# Side-chain substitutions in a nanobody against thioredoxin

The target was thioredoxin, a small redox protein, from the fish group Clupeocephala.

Target sequence: MIIVIEDKASFESNLKNAGNRLVVVDFTATWCGPCQIIAPFFKALSENPDNKNVVFLKVDVDEAADVAALCGISCMPTFYFYKAGQKINEFAGSNKEKLEQFIINLR

Starting nanobody (VHH) sequence: DVQLVESGGGLVQPGGSLRLSCAASGFTSSIISQGWFRQAPGKEREFIGAIHVINQNAWYAYSEKGRFTISRDNSKNTLYLQMNSLRPEDTAVYYCAARTRDILTGRISYYWGQGTLVTVSS

A model of the two together, with the target as the first chain:
Amino acid sequence: MIIVIEDKASFESNLKNAGNRLVVVDFTATWCGPCQIIAPFFKALSENPDNKNVVFLKVDVDEAADVAALCGISCMPTFYFYKAGQKINEFAGSNKEKLEQFIINLR
Amino acid sequence: DVQLVESGGGLVQPGGSLRLSCAASGFTSSIISQGWFRQAPGKEREFIGAIHVINQNAWYAYSEKGRFTISRDNSKNTLYLQMNSLRPEDTAVYYCAARTRDILTGRISYYWGQGTLVTVSS
Repeated sequence: MIIVIEDKASFESNLKNAGNRLVVVDFTATWCGPCQIIAPFFKALSENPDNKNVVFLKVDVDEAADVAALCGISCMPTFYFYKAGQKINEFAGSNKEKLEQFIINLR
Repeated sequence: DVQLVESGGGLVQPGGSLRLSCAASGFTSSIISQGWFRQAPGKEREFIGAIHVINQNAWYAYSEKGRFTISRDNSKNTLYLQMNSLRPEDTAVYYCAARTRDILTGRISYYWGQGTLVTVSS
């Protein structure tokens, strides 16, 4: 299940409430073509039973501009990985193999 | 009436630079963000990047990393695209777009300019 983040307070709350679970954040925008190409794959990962303890967040940079600014997002798609409220990894680009491998390695 | 008017296109040599402008006028809804797209002959329109009007954060398609810079002068309602290190593959019609929100209804609308041609050729 993907949680849609609408503001900074919701973002911080979800990072805190995840505890030690891996949190994966998809920084995206509607009119970003590569973002929309990988979006179904991100959704499929969020619904995979192997990832039942992974928290999947979506941040639309047009709708949650304060979060995108807080994180310094300059290209898309960008994926951030958090544990215990700390960013532990990141990458940019529409690379579904890398996204899946990072989740496998970090969950 | 709502208008987005691109300018600054033209012929440029490989390795050259070009700055495109997009003047916005006639908007009654709030512009949330503006973006640049391009369409090469025989290809689909491709996203280059966009900028959020209020916070001035720009973001780019990952494939466009490093050569293009988007900025906006909010006092002039004008969006810019600075293109450096141009290659023949950058030949395309470049379009300005705006994403707006109606303050009363919350409706999101997209507006497009007519485009400006950039040709990169020796």

The site comprised target residues T30–G33 around W31, a partly acidic stretch between V61 and A69, the I73–M76 loop, and A92 and G93. All structures and effects on binding described here were computed by prediction, and none was measured in a laboratory. Numbering is sequential along each chain and follows no antibody scheme. Residues below belong to the nanobody unless marked as the target's.

In the starting design, S33, F37, F47, A50, A97, R99 and Y110 surrounded target W31. R99 and R101 formed salt bridges with target E63, while Y60 and Y62 made backbone hydrogen bonds to the target's I73–M76 loop. Each mutant was built from, and compared with, the best design so far.

## 1. N55→T and W59→L

Together, the CDR2 substitutions N55→T and W59→L were predicted to improve binding greatly, and both were carried forward. Position 55 only grazed the target before and after. L59 retained the tryptophan's contacts with target V61, S74 and M76 but exchanged target D62 for I73, and F47 gained packing against target M76. A smaller aliphatic side chain may suit this largely nonpolar patch, although this mutant did not separate the two substitutions.

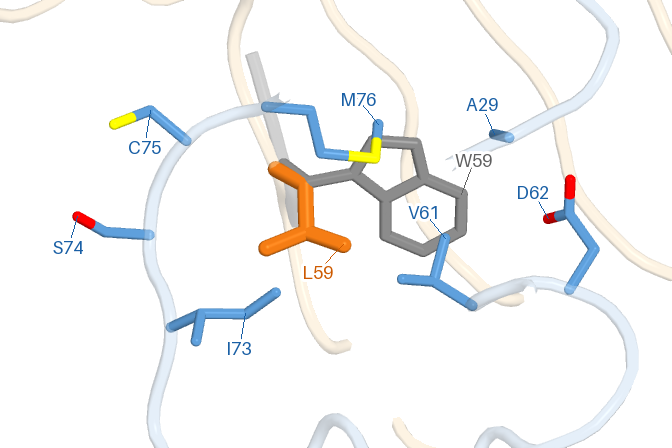
W59→L, with the old side chain in gray, the new in orange, and target residues including V61, I73 and M76 in blue. The close-ups each come from a single predicted structure, whose polar contacts are dashed; only those that persist from model to model count as bonds in the text.

## 2. I54→R

I54→R in CDR2 gave a better predicted binder and was retained. Isoleucine had made no consistent contact, whereas arginine formed a salt bridge with target D66. T55 also settled against target A65, while S33 lost its packing on target W31. The new charge pair was the likeliest source of the gain.

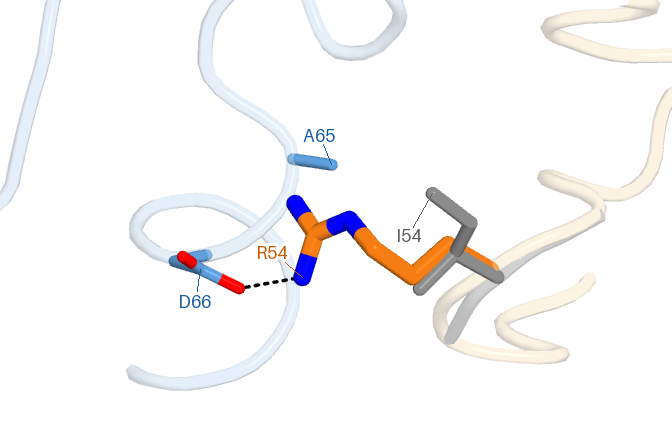
I54→R beside target A65 and D66.

## 3. A50→V and R54→Y

The mutant carrying A50→V and R54→Y was a far poorer predicted binder and was discarded. Valine, like alanine, lay against target W31, but tyrosine merely brushed target D66, with no salt bridge. Packing of T55 on target A65 and of L59 on target S74 also disappeared. The missing charge probably mattered, though extra bulk at position 50 may have contributed.

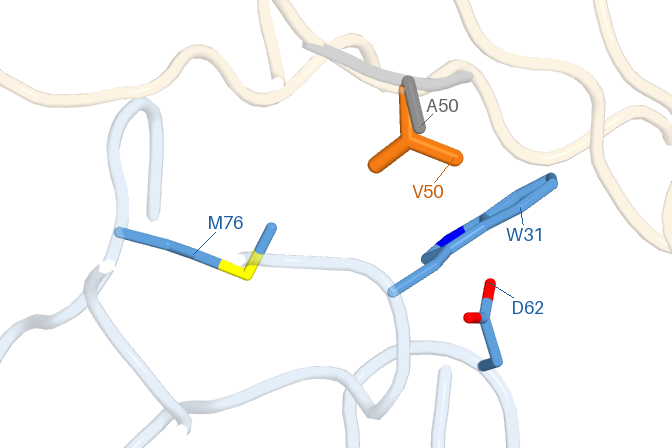
A50→V with target W31, D62 and M76.

## 4. Q34→V

Q34→V in CDR1 was predicted to impair binding, so glutamine stayed. Both residues made only marginal contact with target W31, and H52 gained a hydrogen bond to the backbone of target D62. These contacts did not explain the result.

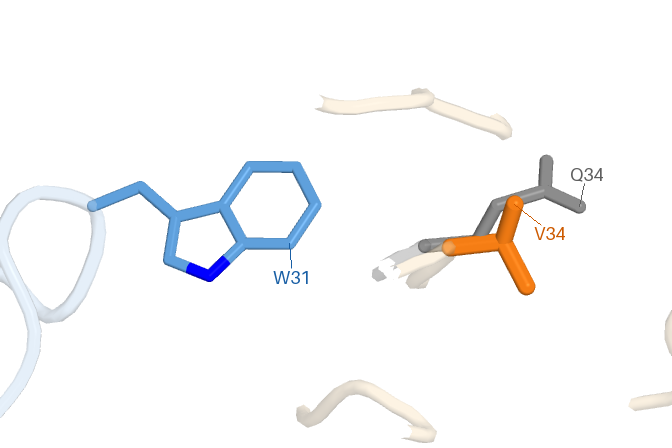
Q34→V near target W31.

## 5. T55→V and R99→S

Combining T55→V with R99→S produced a poorer predicted binder, and neither was kept. Valine preserved the contact with target A65. In CDR3, R99 had packed against target W31 and D62 and formed salt bridges with target D62 and E63, whereas serine only skimmed the tryptophan. That loss plausibly outweighed renewed packing of S33 on target W31.

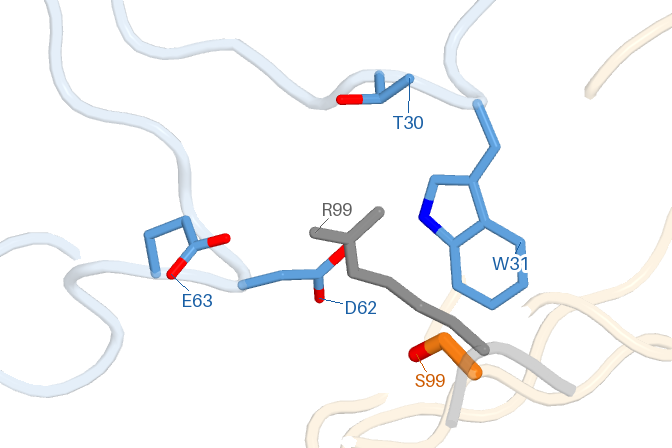
R99→S with target T30, W31, D62 and E63.

## 6. L59→W and R99→K

L59→W with R99→K was predicted to impair binding and was not adopted. Lysine reproduced the arginine's packing and both salt bridges. Tryptophan lacked leucine's contact with target I73, and F47 lost target M76. New hydrogen bonds, from N57 to the backbone of target I73 and from Y110 to target T30, apparently did not compensate. The contacts suggested position 59 as the cause.

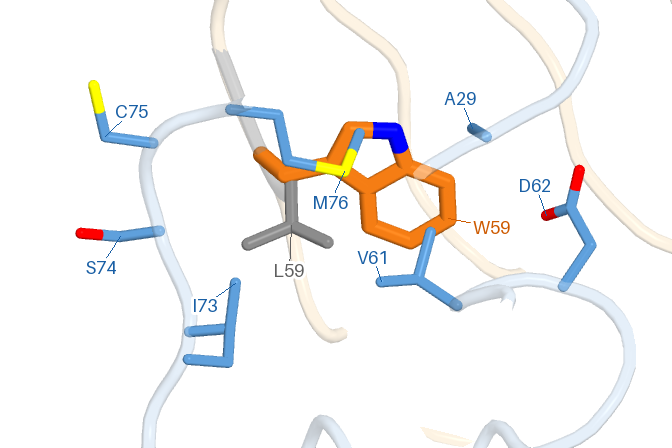
L59→W among target V61, I73, S74 and M76.

## 7. S33→G and Y110→F

S33→G and Y110→F together made a much poorer predicted binder, and both were dropped. Glycine removed the hydrogen bond from CDR1 to target D62, while phenylalanine kept an aromatic ring against target W31. The lost bond was a plausible cause, but a role for the tyrosine hydroxyl could not be excluded.

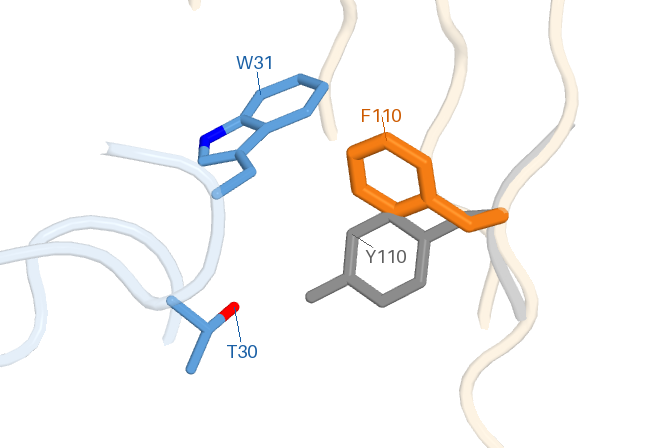
Y110→F beside target T30 and W31.

## 8. R99→H and Y110→L

The CDR3 pair R99→H and Y110→L was predicted to impair binding and was set aside. Both new side chains still met target W31, now joined by S33. Histidine, shorter and mostly uncharged, offered a hydrogen bond to target D62 in place of salt bridges to target D62 and E63. Loss of the charge at 99, the ring at 110, or both could account for the outcome.

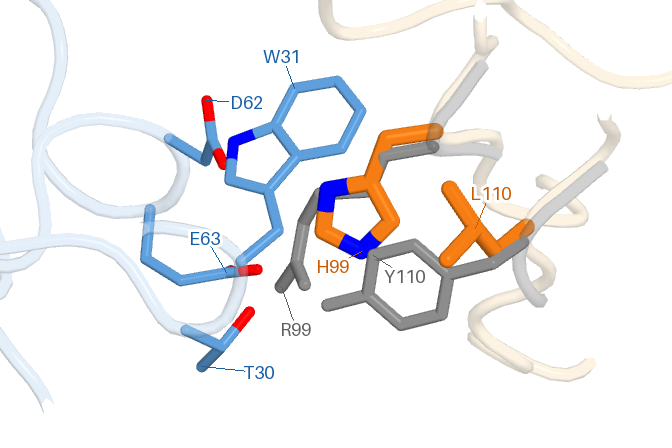
R99→H and Y110→L with target T30, W31, D62 and E63.

## 9. I32→H and Y110→S

With I32→H and Y110→S, the nanobody became a far poorer predicted binder, so neither was retained. Histidine stayed against target D62 and added a hydrogen bond to its backbone, but serine gave up the tyrosine's contact with target W31. A50 also lost target W31, and R99 lost packing on target D62 while gaining a hydrogen bond to target T30. Uncovering the tryptophan may have cost more than the polar contacts supplied.

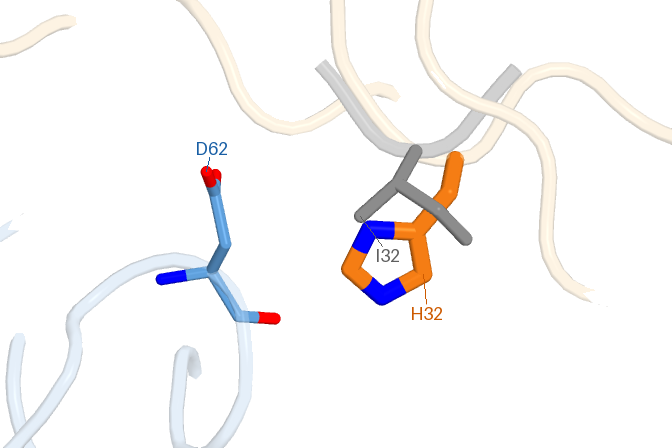
I32→H next to target D62.

## 10. L59→W

On its own, L59→W was predicted to impair binding, and leucine remained. Tryptophan contacted target D62 instead of I73, and F47 lost packing on target W31 and M76, although N57 gained a hydrogen bond to the backbone of target I73. This mutant isolated the preference at position 59 and suggested that the bulky ring disturbed neighboring packing.

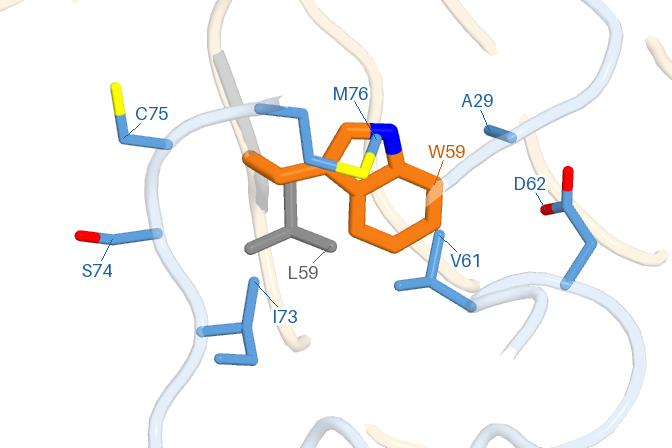
L59→W with target V61, D62, I73 and M76.

## 11. R54→N and L59→W

R54→N combined with L59→W was predicted to impair binding severely, and the pair was rejected. Asparagine made no lasting contact to replace the salt bridge with target D66. Position 59 again lost target I73, and F47 lost target M76. Because the decline exceeded that for L59→W alone, R54 appeared to make its own contribution.

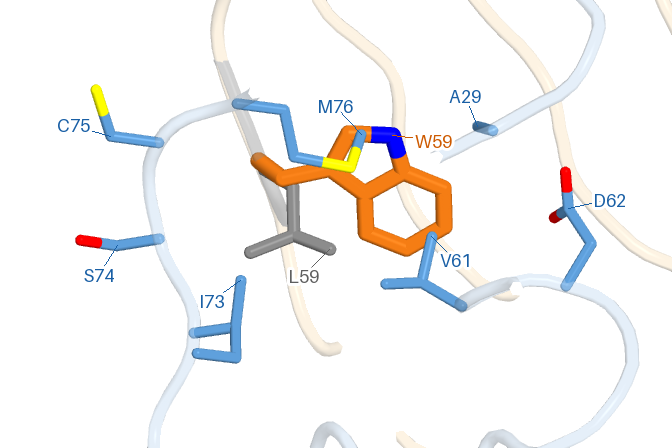
L59→W facing target V61, D62 and I73–M76.

## 12. R99→K and S109→Y

R99→K and S109→Y left predicted binding essentially unchanged, and the best design so far stood. Lysine maintained the packing on target W31 and D62 and the salt bridges to target D62 and E63. Both K99 and Y110 gained hydrogen bonds to target T30, while position 109 had no stable contact with either side chain. Another long, positive residue thus seemed acceptable at 99.

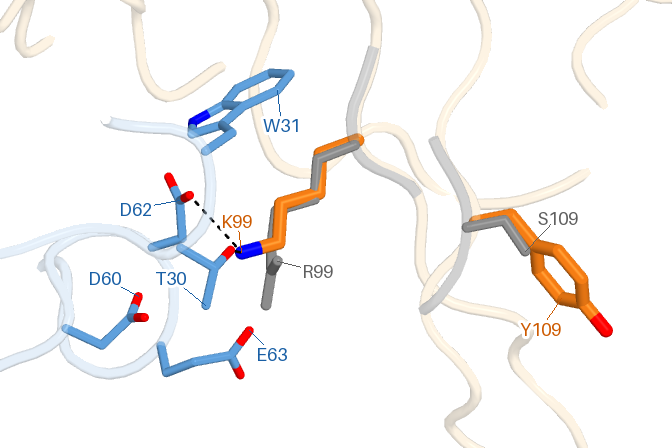
R99→K and S109→Y near target T30, W31, D62 and E63.

## 13. G35→V

G35→V in CDR1 yielded a poorer predicted binder and was not kept. Valine packed against target W31, which glycine had scarcely touched. L59 also reached that tryptophan and Y110 gained a hydrogen bond to target T30, but R99 and Y110 both lost their packing on target W31. Added bulk may have shifted the ring away from its CDR3 partners.

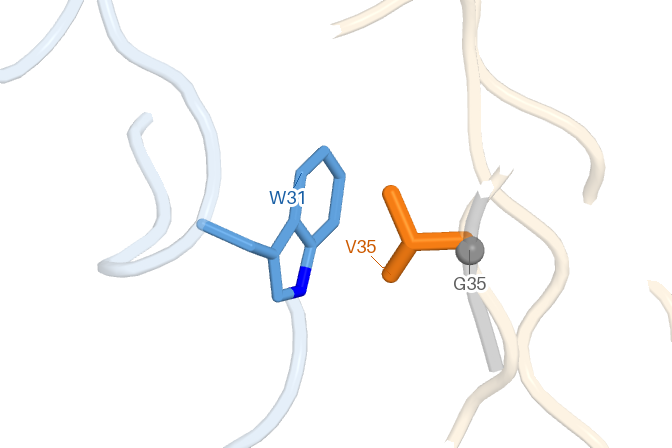
G35→V beside target W31.

## 14. N57→V and L59→I

N57→V and L59→I were jointly predicted to improve binding, and this mutant became the best design so far. Valine remained in light contact with target A69 and I73 but no longer grazed target A68. Isoleucine kept all of leucine's partners and added target C75. Its branching may fit the loop more closely, although neither substitution was tested alone.

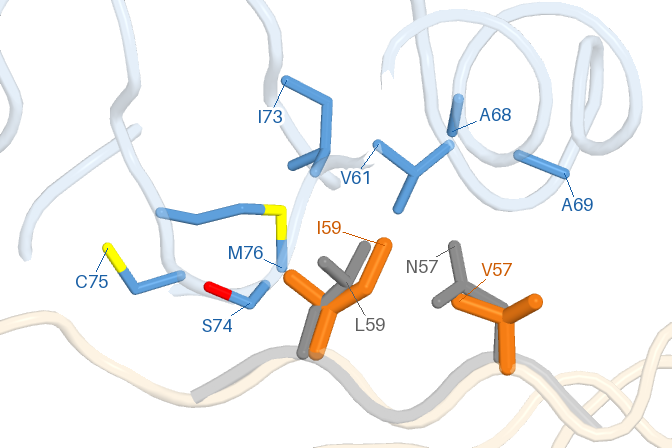
L59→I and N57→V with target V61, A68, A69 and I73–M76.

## 15. G35→V and R54→K

Pairing G35→V with R54→K gave a much poorer predicted binder, which was discarded. Valine again pressed on target W31, while F37 and R99 lost that contact and F47 lost target M76. I32 gained packing on target D62, and Y110 a hydrogen bond to target T30. Despite its charge, lysine did not sustain the salt bridge with target D66. Arginine's reach or its guanidinium group may therefore matter, though V35 complicated the comparison.

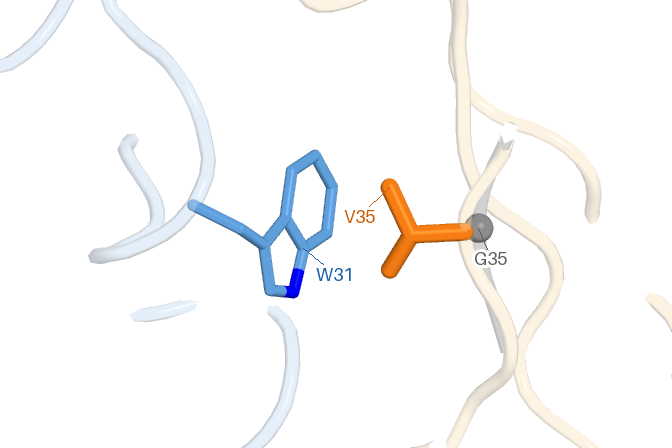
G35→V shown with target W31.

## 16. Y110→K

The single substitution Y110→K was predicted to impair binding, so tyrosine was retained. Lysine barely reached target W31, against which tyrosine had rested, although S33 regained packing there. A flexible, charged chain was probably a poor replacement for a broad ring beside the tryptophan.

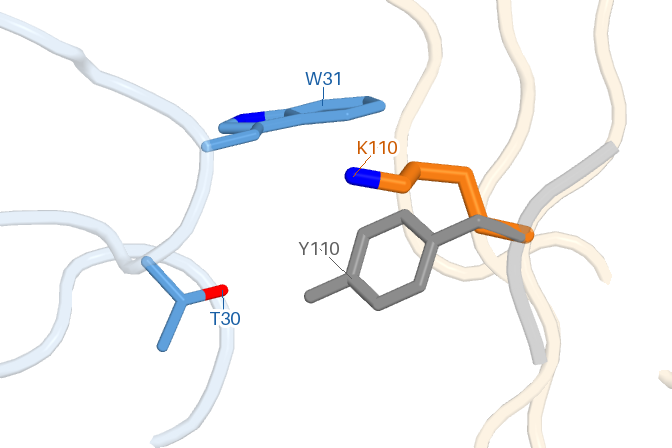
Y110→K near target T30 and W31.

## 17. R54→S and R99→S

R54→S together with R99→S was predicted to impair binding greatly, and both arginines stayed. The salt bridges from position 54 to target D66 and from 99 to target E63 vanished, as did packing of positions 52 and 99 on target D62. S99 still lay against target W31, joined by S33, which suggested that such packing could not replace the contacts with the acidic stretch.

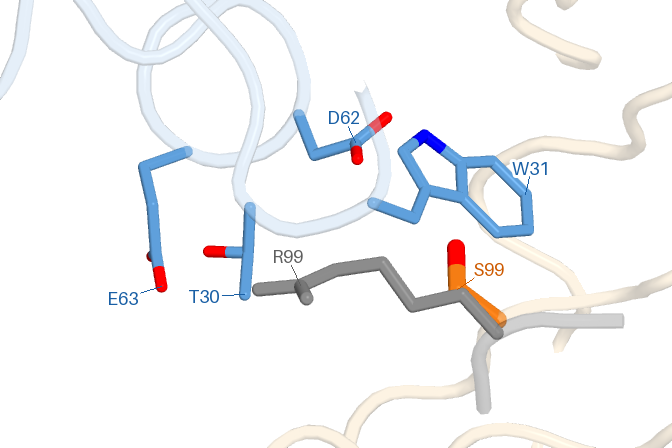
R99→S alongside target T30, W31, D62 and E63.

## Final design

Mutant 14 was the best overall and a far better predicted binder than the starting design, with a confidently modelled interface. It differed from the start by I54→R, N55→T, N57→V and W59→I.

Final sequence: DVQLVESGGGLVQPGGSLRLSCAASGFTSSIISQGWFRQAPGKEREFIGAIHVRTQVAIYAYSEKGRFTISRDNSKNTLYLQMNSLRPEDTAVYYCAARTRDILTGRISYYWGQGTLVTVSS

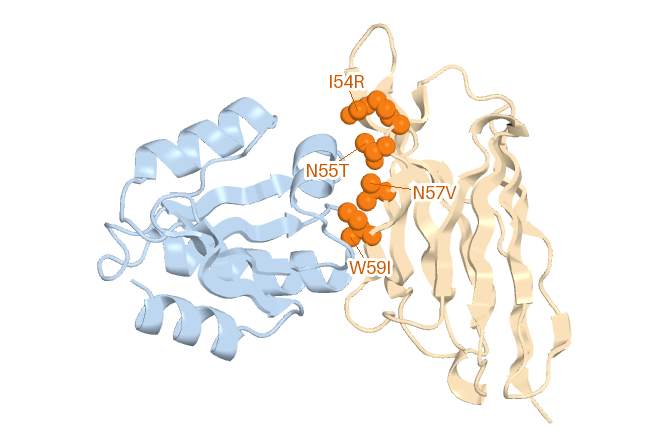
The final complex, with the target in pale blue, the nanobody in pale orange, and side chains that differ from the start as orange spheres.

## What the predictions favored

The predictions favored a largely aromatic enclosure for target W31, formed by F37, F47, A50, A97, R99 and Y110, with glycine at 35 apparently leaving room. Along the target's I73–M76 loop, they favored a medium-sized aliphatic residue at 59, either leucine or, best alongside V57, isoleucine. The backbone hydrogen bonds of Y60 and Y62 were present in both the starting and final designs, but these positions were never varied.

Opposite the acidic stretch, the preferred arrangement was positive or polar: R54 paired with target D66, R99 and R101 paired with target E63, and S33 hydrogen-bonded to target D62. Lysine appeared tolerable at 99, whereas every mutant that replaced R54 was a far poorer predicted binder, though each carried a second substitution.

Single substitutions argued against valine at 34 or 35, tryptophan at 59 and lysine at 110. Less directly, the double mutants argued against removing the charge at 99, the serine at 33 or the tyrosine at 110.